Mutating an antibody Fv against a Pseudomonas aeruginosa carbohydrate binding domain-containing protein

Target sequence: EICACLVGSEMCIRDRALEAYQRRYAGTGASTSLLGNLEAGRTYAFSADVRVGDGRGSQAMTYAYLYLESQGRPGEYLPLGYKVVENGRWASLRGQVQLPKGPIKRAELMILSGNQQESMFIDNVQLLQK

Starting heavy and light chains: VH: QVQLQQSGAELAKPGASVNLSCKASGYTSSVYYMHWVKQRPGQGLEWIGYIMYLFDYASYNQQFKDKATLTADKSSSTAYMQLSRLTYEDSSVYYCARRPVPGFPDEYDEIVWGTGTTVTVSS VL: DVLMTQIPLSLPVSLGDQASISCRSSQNLTDYSGDSYLEWYLQKPGQSPKLLIYKTSKRASGVPDRFSGSGSGTDFTLKISRVEAEDLGVYYCFQHFFSYSTFGSGTKLEIK

Modelled complex:
């Protein structure tokens, strides 16, 4: 189990899946390290339920990416998906990513909102090996 | 360390379109927004929109959604804005400004502005 | 959309004066943690805007401490304790609390 947080909230991973234990995240969203939980060269399916804000404003872009450092390579940002959500409403964020081959030195899952000033709520996070 | 190079001045006729570019040089990453800002002579700043090129996603000020089209080329670190159906009111300086996505380390220290591109619409 | 109103539109001063510029947002810009996503920019003639203040009160790198920002919610203020010649130009407040952004109307700081 790996637990990490971006802005004081925490999100934990068990086995090959990421499960959020805390539904409210401050500011820009949440991050967690996946080092030791990913196999290089494999494809992973990502999903999460996300909500932004308390009903103020209109829409917010939500998105996820994996920041990855592999041996002998500069860091890279691998997109997992995005979705524009109406403020105050839950939506599903989904995507997939194929990891580069080679030893992984650092891996950070980021689930974020373009509306950094609103609370972001994240639930049912999964990153499953296909 | 990042610098933004904007394309040169444009002279266009009413009804035409122009394509402006903003190229980032130095170290760059794909988790940045490129904002576009309009300023008519002697007037204030108007936010047009941004593009986030990691996802090829653009968001617009409602007043510009039928005027401006934002695109990006990740391989050349270049953002583009097309202005369509030009009128005299589109004569302005157009700035690009690059800022990190929210929560990125040193977010406010990495905000960079271009020097502007002048567009002149005349008959 | 969020409307950002600045007062005054023009602020004539003598060098060494204190200056105060107000910015009002039509909607609350403060998050649950108490941070307000309000920035101040200075644009000198012929130049691009330059960031002075972020998150209402934090000075950007290289900005002199005679600049201070305050406020919360919908009402924000930029103060300059002793105006110098290099401070002349147009000041803009800017919100980036929502998925869209908005500049204020601008305040021209100029010599009497």
């Amino acid at each position: 189990e790996i637990c990490a947080c971006l802005v004081g909230s925490e999100m934990c991973i068990r086995d090959r899946a990421l499960e959020a234990y805390q539904r409210r995240y401050a500011g820009t969203g949440a991050s967690t390290s996946l080092l030791g939980n990913l196999e290089a060269g494999r494809t992973y399916a990502f999903s999460a339920d996300v909500r932004v804000g308390d009903g103020r404003g209109s829409q917010a872009m939500t998105y996820a990416y994996l920041y990855l450092e592999s041996q002998g390579r500069p860091g890279e940002y691998l997109p997992l998906g995005y979705k524009v959500v109406e403020n105050g409403r839950w939506a599903s964020l989904r995507g997939q990513v194929q990891l580069p081959k080679g030893p992984i030195k650092r891996a950070e899952l980021m689930i974020l909102s373009g509306n950094q000033q609103e609370s972001m709520f994240i639930d049912n996070v999964q990153l499953l090996q296909k | 360390q990042v610098q933004l190079q904007q394309s040169g001045a444009e002279l266009a006729k009413p009804g035409a379109s122009v394509n402006l570019s903003c190229k980032a040089s130095g170290y760059t990453s794909s988790v940045y927004y490129m904002h576009w800002v309009k300023q008519r002579p002697g007037q204030g700043l108007e936010w047009i929109g941004y593009i986030m090129y990691l996802f090829d996603y653009a968001s617009y000020n409602q007043q510009f959604k039928d005027k401006a089209t934002l695109t990006a080329d990740k391989s050349s670190s270049t953002a583009y804005m097309q202005l369509s159906r030009l009128t005299y009111e589109d004569s302005s300086v157009y700035y690009c400004a690059r800022r990190p996505v929210p929560g990125f380390p040193d977010e406010y220290d990495e905000i960079v502005w271009g020097t502007g591109t002048t567009v002149t619409v005349s008959s | 959309d969020v409307l950002m109103t600045q007062i005054p539109l023009s602020l004539p001063v003598s060098l060494g004066d204190q200056a105060s510029i107000s910015c009002r947002s039509s909607q609350n810009l403060t998050d649950y943690s108490g941070d307000s996503y309000l920035e101040w920019y200075l644009q000198k003639p012929g130049q691009s805007p330059k960031l002075l203040i972020y998150k209402t009160s934090k000075r950007a790198s290289g900005v002199p401490d005679r600049f201070s920002g305050s406020g919360s919610g919908t009402d924000f203020t930029l103060k300059i304790s002793r105006v110098e010649a290099e401070d002349l130009g147009v000041y803009y407040c800017f919100q980036h609390f929502f998925s869209y952004s908005t500049f204020g109307s601008g305040t021209k700081l100029e010599i009497k």

The site spans a strand surface, including target M61, Y63, Y65, Y77, P79, Y82 and V84, and the loops around target R56 and Q117. The heavy chain mainly covers the strands and the light chain the loops. Numbering runs sequentially along each chain. The structures here are computed, and every change in binding is likewise a prediction rather than a measurement.

Candidate 1, heavy-chain S29R/Y57W/Y108F, is far less likely to bind than the starting design, by the model. Originally, S29 in CDR-H1 rests against target Y77, Y57 in CDR-H2 covers target M61, Y82 and V84, and Y108 in CDR-H3 grazes target Q116. The mutant cannot be placed reliably. Arginine or tryptophan may be too bulky, but the mutations cannot be judged separately.

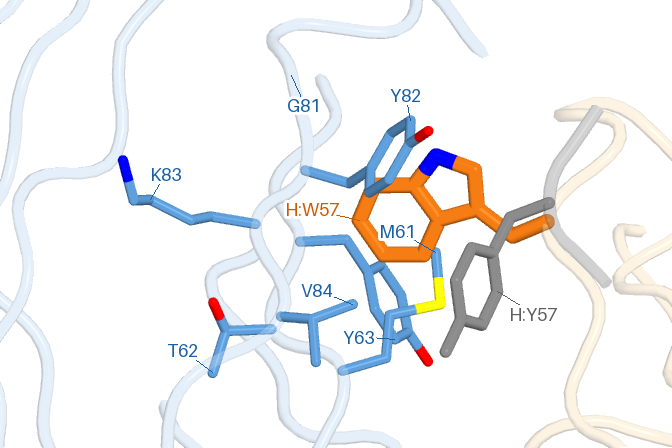
Heavy-chain Y57W laid onto the earlier pose near target M61, Y82 and V84, with the old side chain gray, the new one orange and target residues blue. Each close-up shows one of several predicted models, with close polar atoms joined by dashes; the text follows the consensus of the predictions, so the two can differ.

Candidate 2 is heavy-chain F55Y, and the model rates it less likely to bind. F55, in CDR-H2, lies across target M61, Y63, P79, G81 and Y82. Tyrosine keeps the last three and adds hydrogen bonds with G81 and Y82, but leaves M61 and Y63. As the Fv moves, light-chain T30 also loses its backbone hydrogen bond to target R56. The new polar contacts apparently do not repay the lost hydrophobic ones.

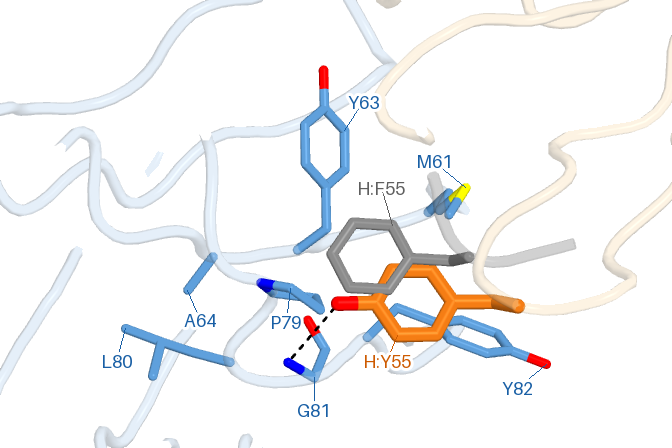
Heavy-chain F55Y with target M61, Y63, P79, G81 and Y82.

With heavy-chain F55V, candidate 3, predicted binding becomes much less likely. No dependable complex emerges. Valine is hydrophobic but short, and probably cannot span the patch from target M61 to P79 as the ring does.

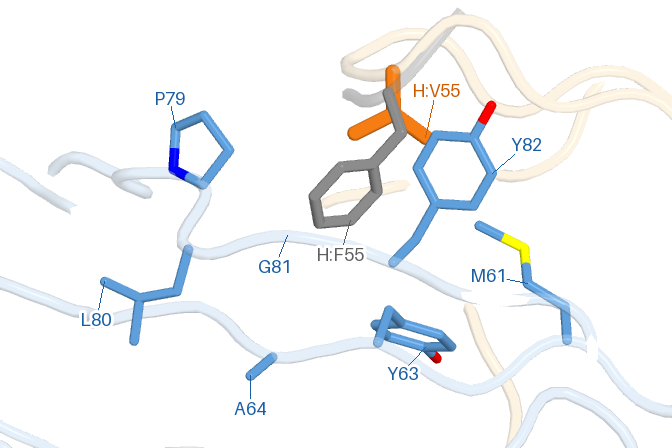
Heavy-chain F55V laid onto the earlier pose, among target M61, Y63, P79 and Y82.

Candidate 4 combines heavy-chain F55A with light-chain Y37D/S99T and is far less likely to bind, by the model. Besides removing the F55 ring, it puts a short acid in CDR-L1 where Y37 lay against target Q116 and Q117. S99, in CDR-L3, only brushed target Q59. The model finds no convincing placement; given the valine result, F55A is a plausible cause, though it is not isolated.

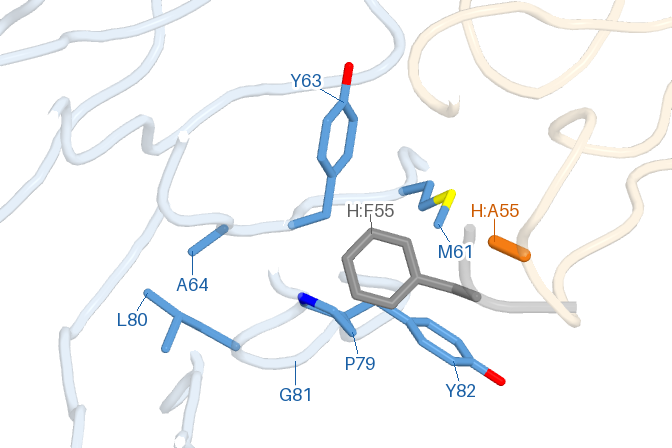
Heavy-chain F55A laid onto the earlier pose, near target M61, Y63, P79 and Y82.

For candidate 5, heavy-chain Y57N with light-chain Y32M/F97H, the modelled chance of binding falls sharply. Y57 loses the ring that covered target M61, Y82 and V84. Y32 in CDR-L1 had met target R24 and S119, and F97 in CDR-L3 target R56 and Q117. Each replacement is smaller, and the resulting complex is too uncertain to show which matters.

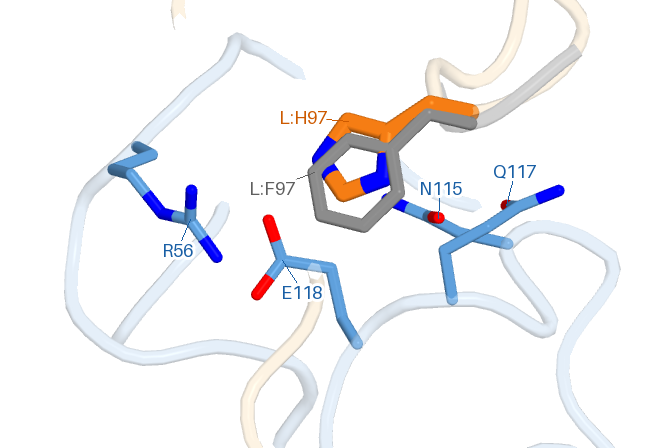
Light-chain F97H laid onto the earlier pose, beside target R56, N115, Q117 and E118.

Candidate 6 carries heavy-chain Y57M alone, and the model finds it much less likely to bind. It has no trustworthy position on the target. Methionine could in principle suit M61, Y82 and V84, so the result suggests that this patch needs a broad, rigid ring more than a flexible hydrophobic chain.

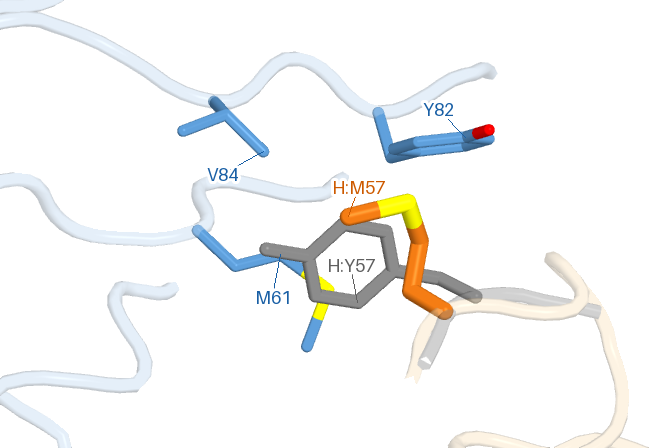
Heavy-chain Y57M with target M61, Y82 and V84.

Heavy-chain F55L, candidate 7, is far less likely to bind, by the model. Its placement is again unreliable. Leucine reaches farther than valine but lacks a flat face to lay against target Y63, P79 and Y82. Since tyrosine costs less than either, aromatic shape seems to matter here. The starting design is still the running best.

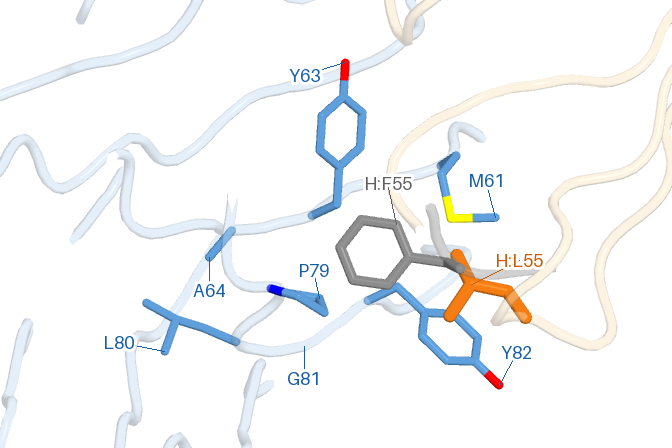
Heavy-chain F55L with target M61, Y63, P79, G81 and Y82.

Candidate 8, heavy-chain S30G/G103Y with light-chain S99D, is far more likely to bind, by the model. Position 30 in CDR-H1 grazes target Y77 both before and after. G103 in CDR-H3 was at the edge of target T28, while Y103 holds no lasting contact. Light-chain D99 trades a faint touch on target Q59 for a backbone hydrogen bond to N115.

The Fv settles differently, loosening heavy-chain S29 from target Y77, heavy-chain P102 from Q116 and light-chain D31 from Q117. These contacts hardly explain so large a gain. Removing one glycine and adding another may reshape the loops, but no single mutation can take the credit. All three carry forward in the new running best.

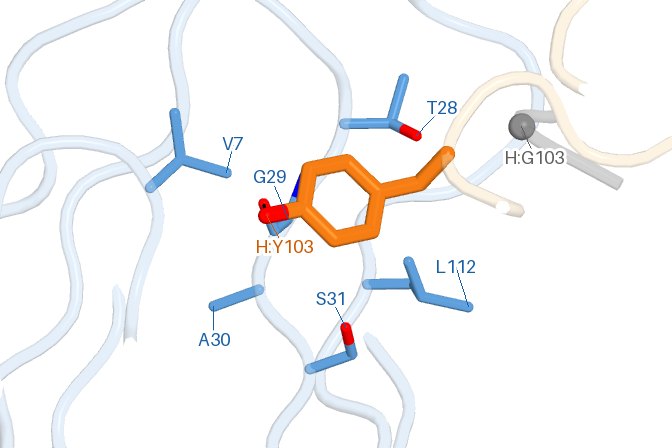
Heavy-chain G103Y with target T28, G29, A30 and L112.

Candidate 9 adds heavy-chain Y33L/L54V and light-chain L29Q, which the model makes less likely to bind than the running best. Y33, in CDR-H1, hydrogen-bonds to target Y63 and the backbone of S113 and G114, and leans on G114 and N115. Leucine has no hydroxyl and keeps none of this. In CDR-H2, V54 retains target P79 but loses the Y65 contact that leucine made. Light-chain position 29 stays peripheral, moving from target R56 to Q117. The heavy-chain losses are the likelier cause, despite new contacts elsewhere.

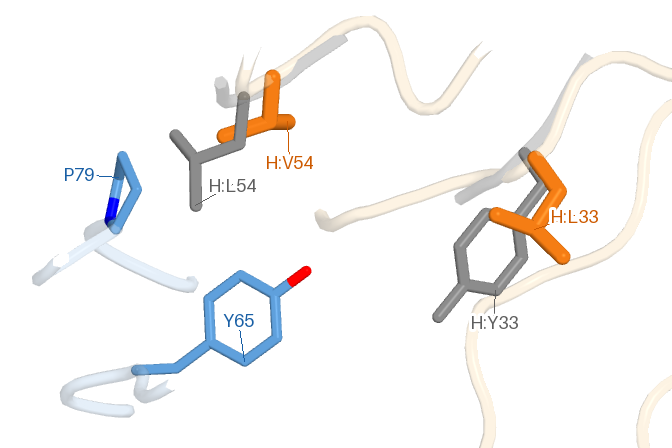
Heavy-chain L54V and Y33L, with the old binder laid onto the new pose and target Y65 and P79 drawn.

In candidate 10, heavy-chain P102E makes binding more likely, by the model. This CDR-H3 proline has no persistent contact in the running best, and glutamate only skims target T28 and Q117. A polar side chain may suit these polar neighbors, or the loop may benefit from a freer backbone; such light contacts do not settle it. P102E joins the running best.

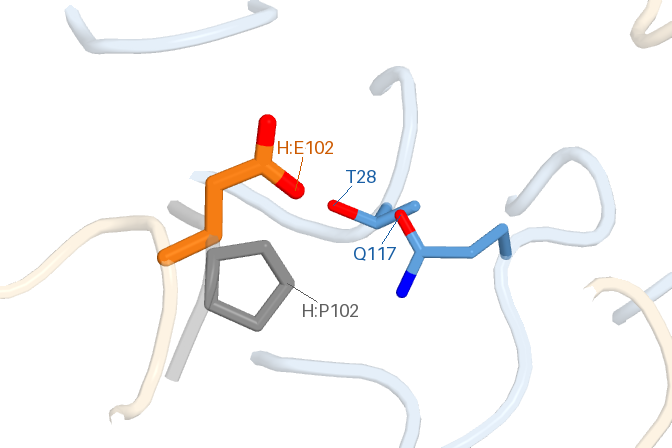
Heavy-chain P102E with target T28 and Q117.

Candidate 11, heavy-chain Y57T, comes out much less likely to bind in the model. Threonine still touches target Y82 but no longer reaches M61 or V84. The Fv repositions, and although light-chain D99 gains a hydrogen bond to the M61 backbone, heavy-chain Y33 leaves target G114 and N115. As with methionine, the missing ring seems to unsettle the wider interface.

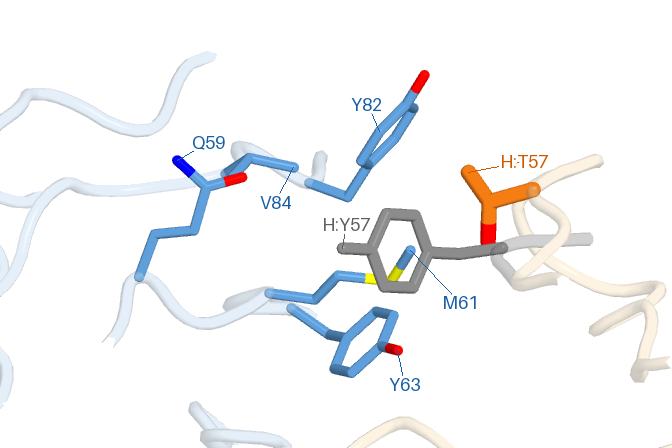
Heavy-chain Y57T with target M61, Y63, Y82 and V84.

The model judges candidate 12, light-chain D31N, less likely to bind. This CDR-L1 aspartate sits lightly against target Y25, Q117 and S119, whereas asparagine just reaches Q116. The swap removes a charge with little change in size, yet the Fv moves: the light chain gains contacts with target A26 and Q116, while heavy-chain Y33 loses its hydrogen bonds to Y63 and G114. The cost may lie in that distant loss, as the local contacts explain little.

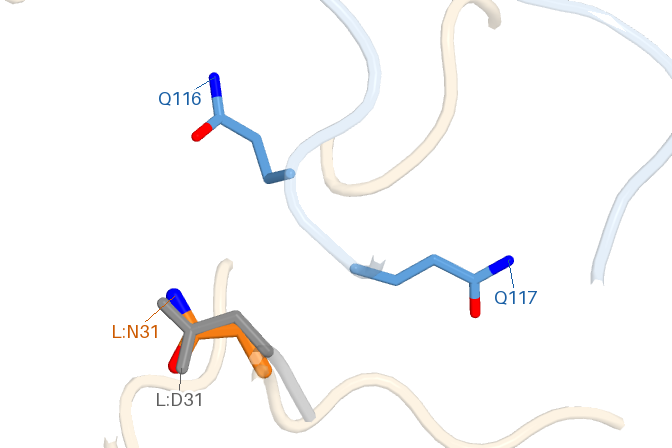
Light-chain D31N, with the old binder laid onto the new pose, near target Q116 and Q117.

Light-chain Y32G, candidate 13, lowers the modelled likelihood of binding. In the running best, Y32 rests against target Y25 and F121, and its backbone hydrogen-bonds to S119. Glycine holds none of these, suggesting that the ring both fills an aromatic patch and positions CDR-L1. In the altered pose, heavy-chain Y33 and H35 also let go of target N115.

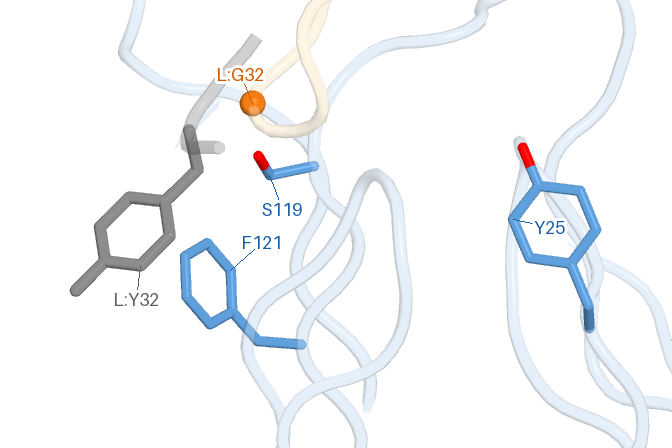
Light-chain Y32G with target Y25, S119 and F121.

Candidate 14 is heavy-chain V31M/Y33S/F55G, and by the model it is far less likely to bind. V31, in CDR-H1, had nestled among target Y63, Y65 and Y77, where methionine needs more room. Serine is probably too short for the hydrogen bonds of Y33, and glycine strips away the F55 side chain. No credible complex results, and any of the three could contribute.

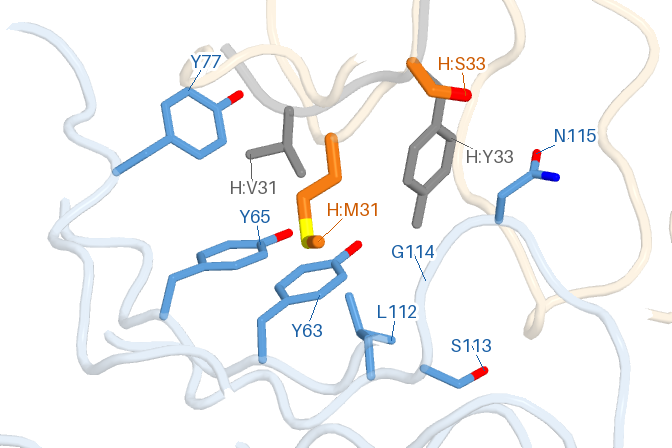
Heavy-chain V31M and Y33S laid onto the earlier pose, near target Y63, Y65, Y77, G114 and N115.

Candidate 15, heavy-chain Y103I with light-chain Y32S/F98Y, is less likely to bind, by the model. I103 lies against target Y77 and M110, where tyrosine only grazed T28 and M110. In CDR-L3, Y98 leaves target G57 and E118 to hydrogen-bond with Q117. S32 loses target Y25, F121 and S119, and heavy-chain Y33 slips off G114 and N115. These losses resemble those with Y32G and may outweigh the gains, though the mutations are not separated.

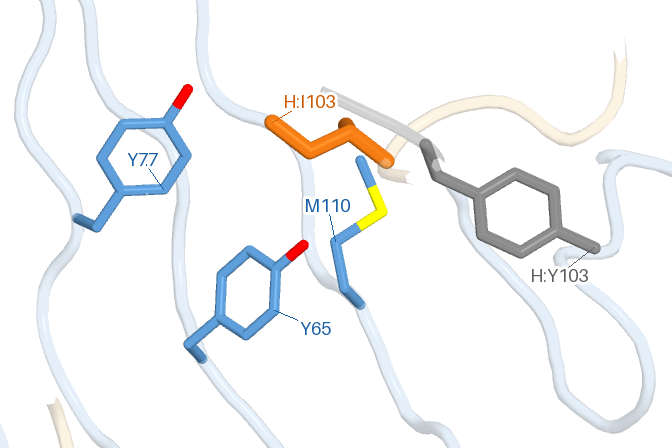
Heavy-chain Y103I, with the old binder laid onto the new pose, near target Y65, Y77 and M110.

The best design overall is candidate 10, carrying heavy-chain S30G/P102E/G103Y and light-chain S99D. Its interface is confidently modelled, and it is predicted to be far more likely to bind than the start.

Final sequences: VH: QVQLQQSGAELAKPGASVNLSCKASGYTSGVYYMHWVKQRPGQGLEWIGYIMYLFDYASYNQQFKDKATLTADKSSSTAYMQLSRLTYEDSSVYYCARRPVEYFPDEYDEIVWGTGTTVTVSS VL: DVLMTQIPLSLPVSLGDQASISCRSSQNLTDYSGDSYLEWYLQKPGQSPKLLIYKTSKRASGVPDRFSGSGSGTDFTLKISRVEAEDLGVYYCFQHFFDYSTFGSGTKLEIK

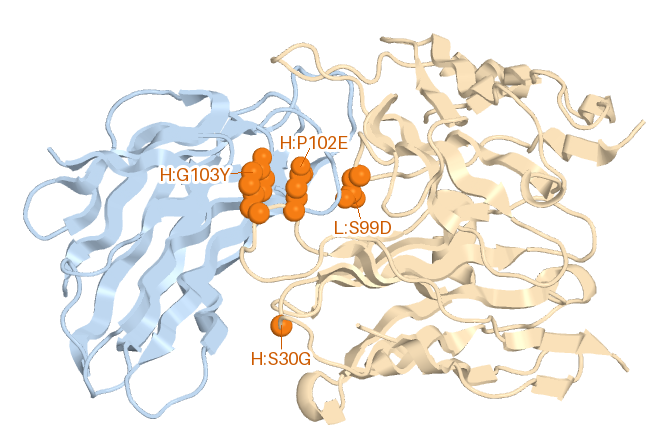
The whole final complex, with the target pale blue, the binder pale orange and side chains that differ from the start as orange spheres.

On the target's strands, the predictions favor aromatic rings from CDR-H2: phenylalanine at heavy-chain 55 over M61, Y63, P79, G81 and Y82, and tyrosine at 57 over M61, Y82 and V84. Heavy-chain V31, M52 and L54 add hydrophobic contact around them. At the target's N115 loop, the favored design uses hydrogen-bonding side chains, with heavy-chain Y33 bridging Y63 and G114 and H35 meeting N115. The light chain supplies a tyrosine at 32 for target Y25 and F121, while Y37, H96, F97 and F98 gather around target Q117 and E118.

The predictions disfavor non-aromatic replacements at heavy-chain 55 and 57, an added hydroxyl at 55, removal of the light-chain Y32 ring, and asparagine at light-chain 31. Extra contacts do not make up for poses that pull heavy-chain Y33 off its partners. The favored mutations fall at lightly engaged loop positions, heavy-chain glutamate 102 and the jointly tested heavy-chain glycine 30, tyrosine 103 and light-chain aspartate 99, and leave the main contact side chains in place.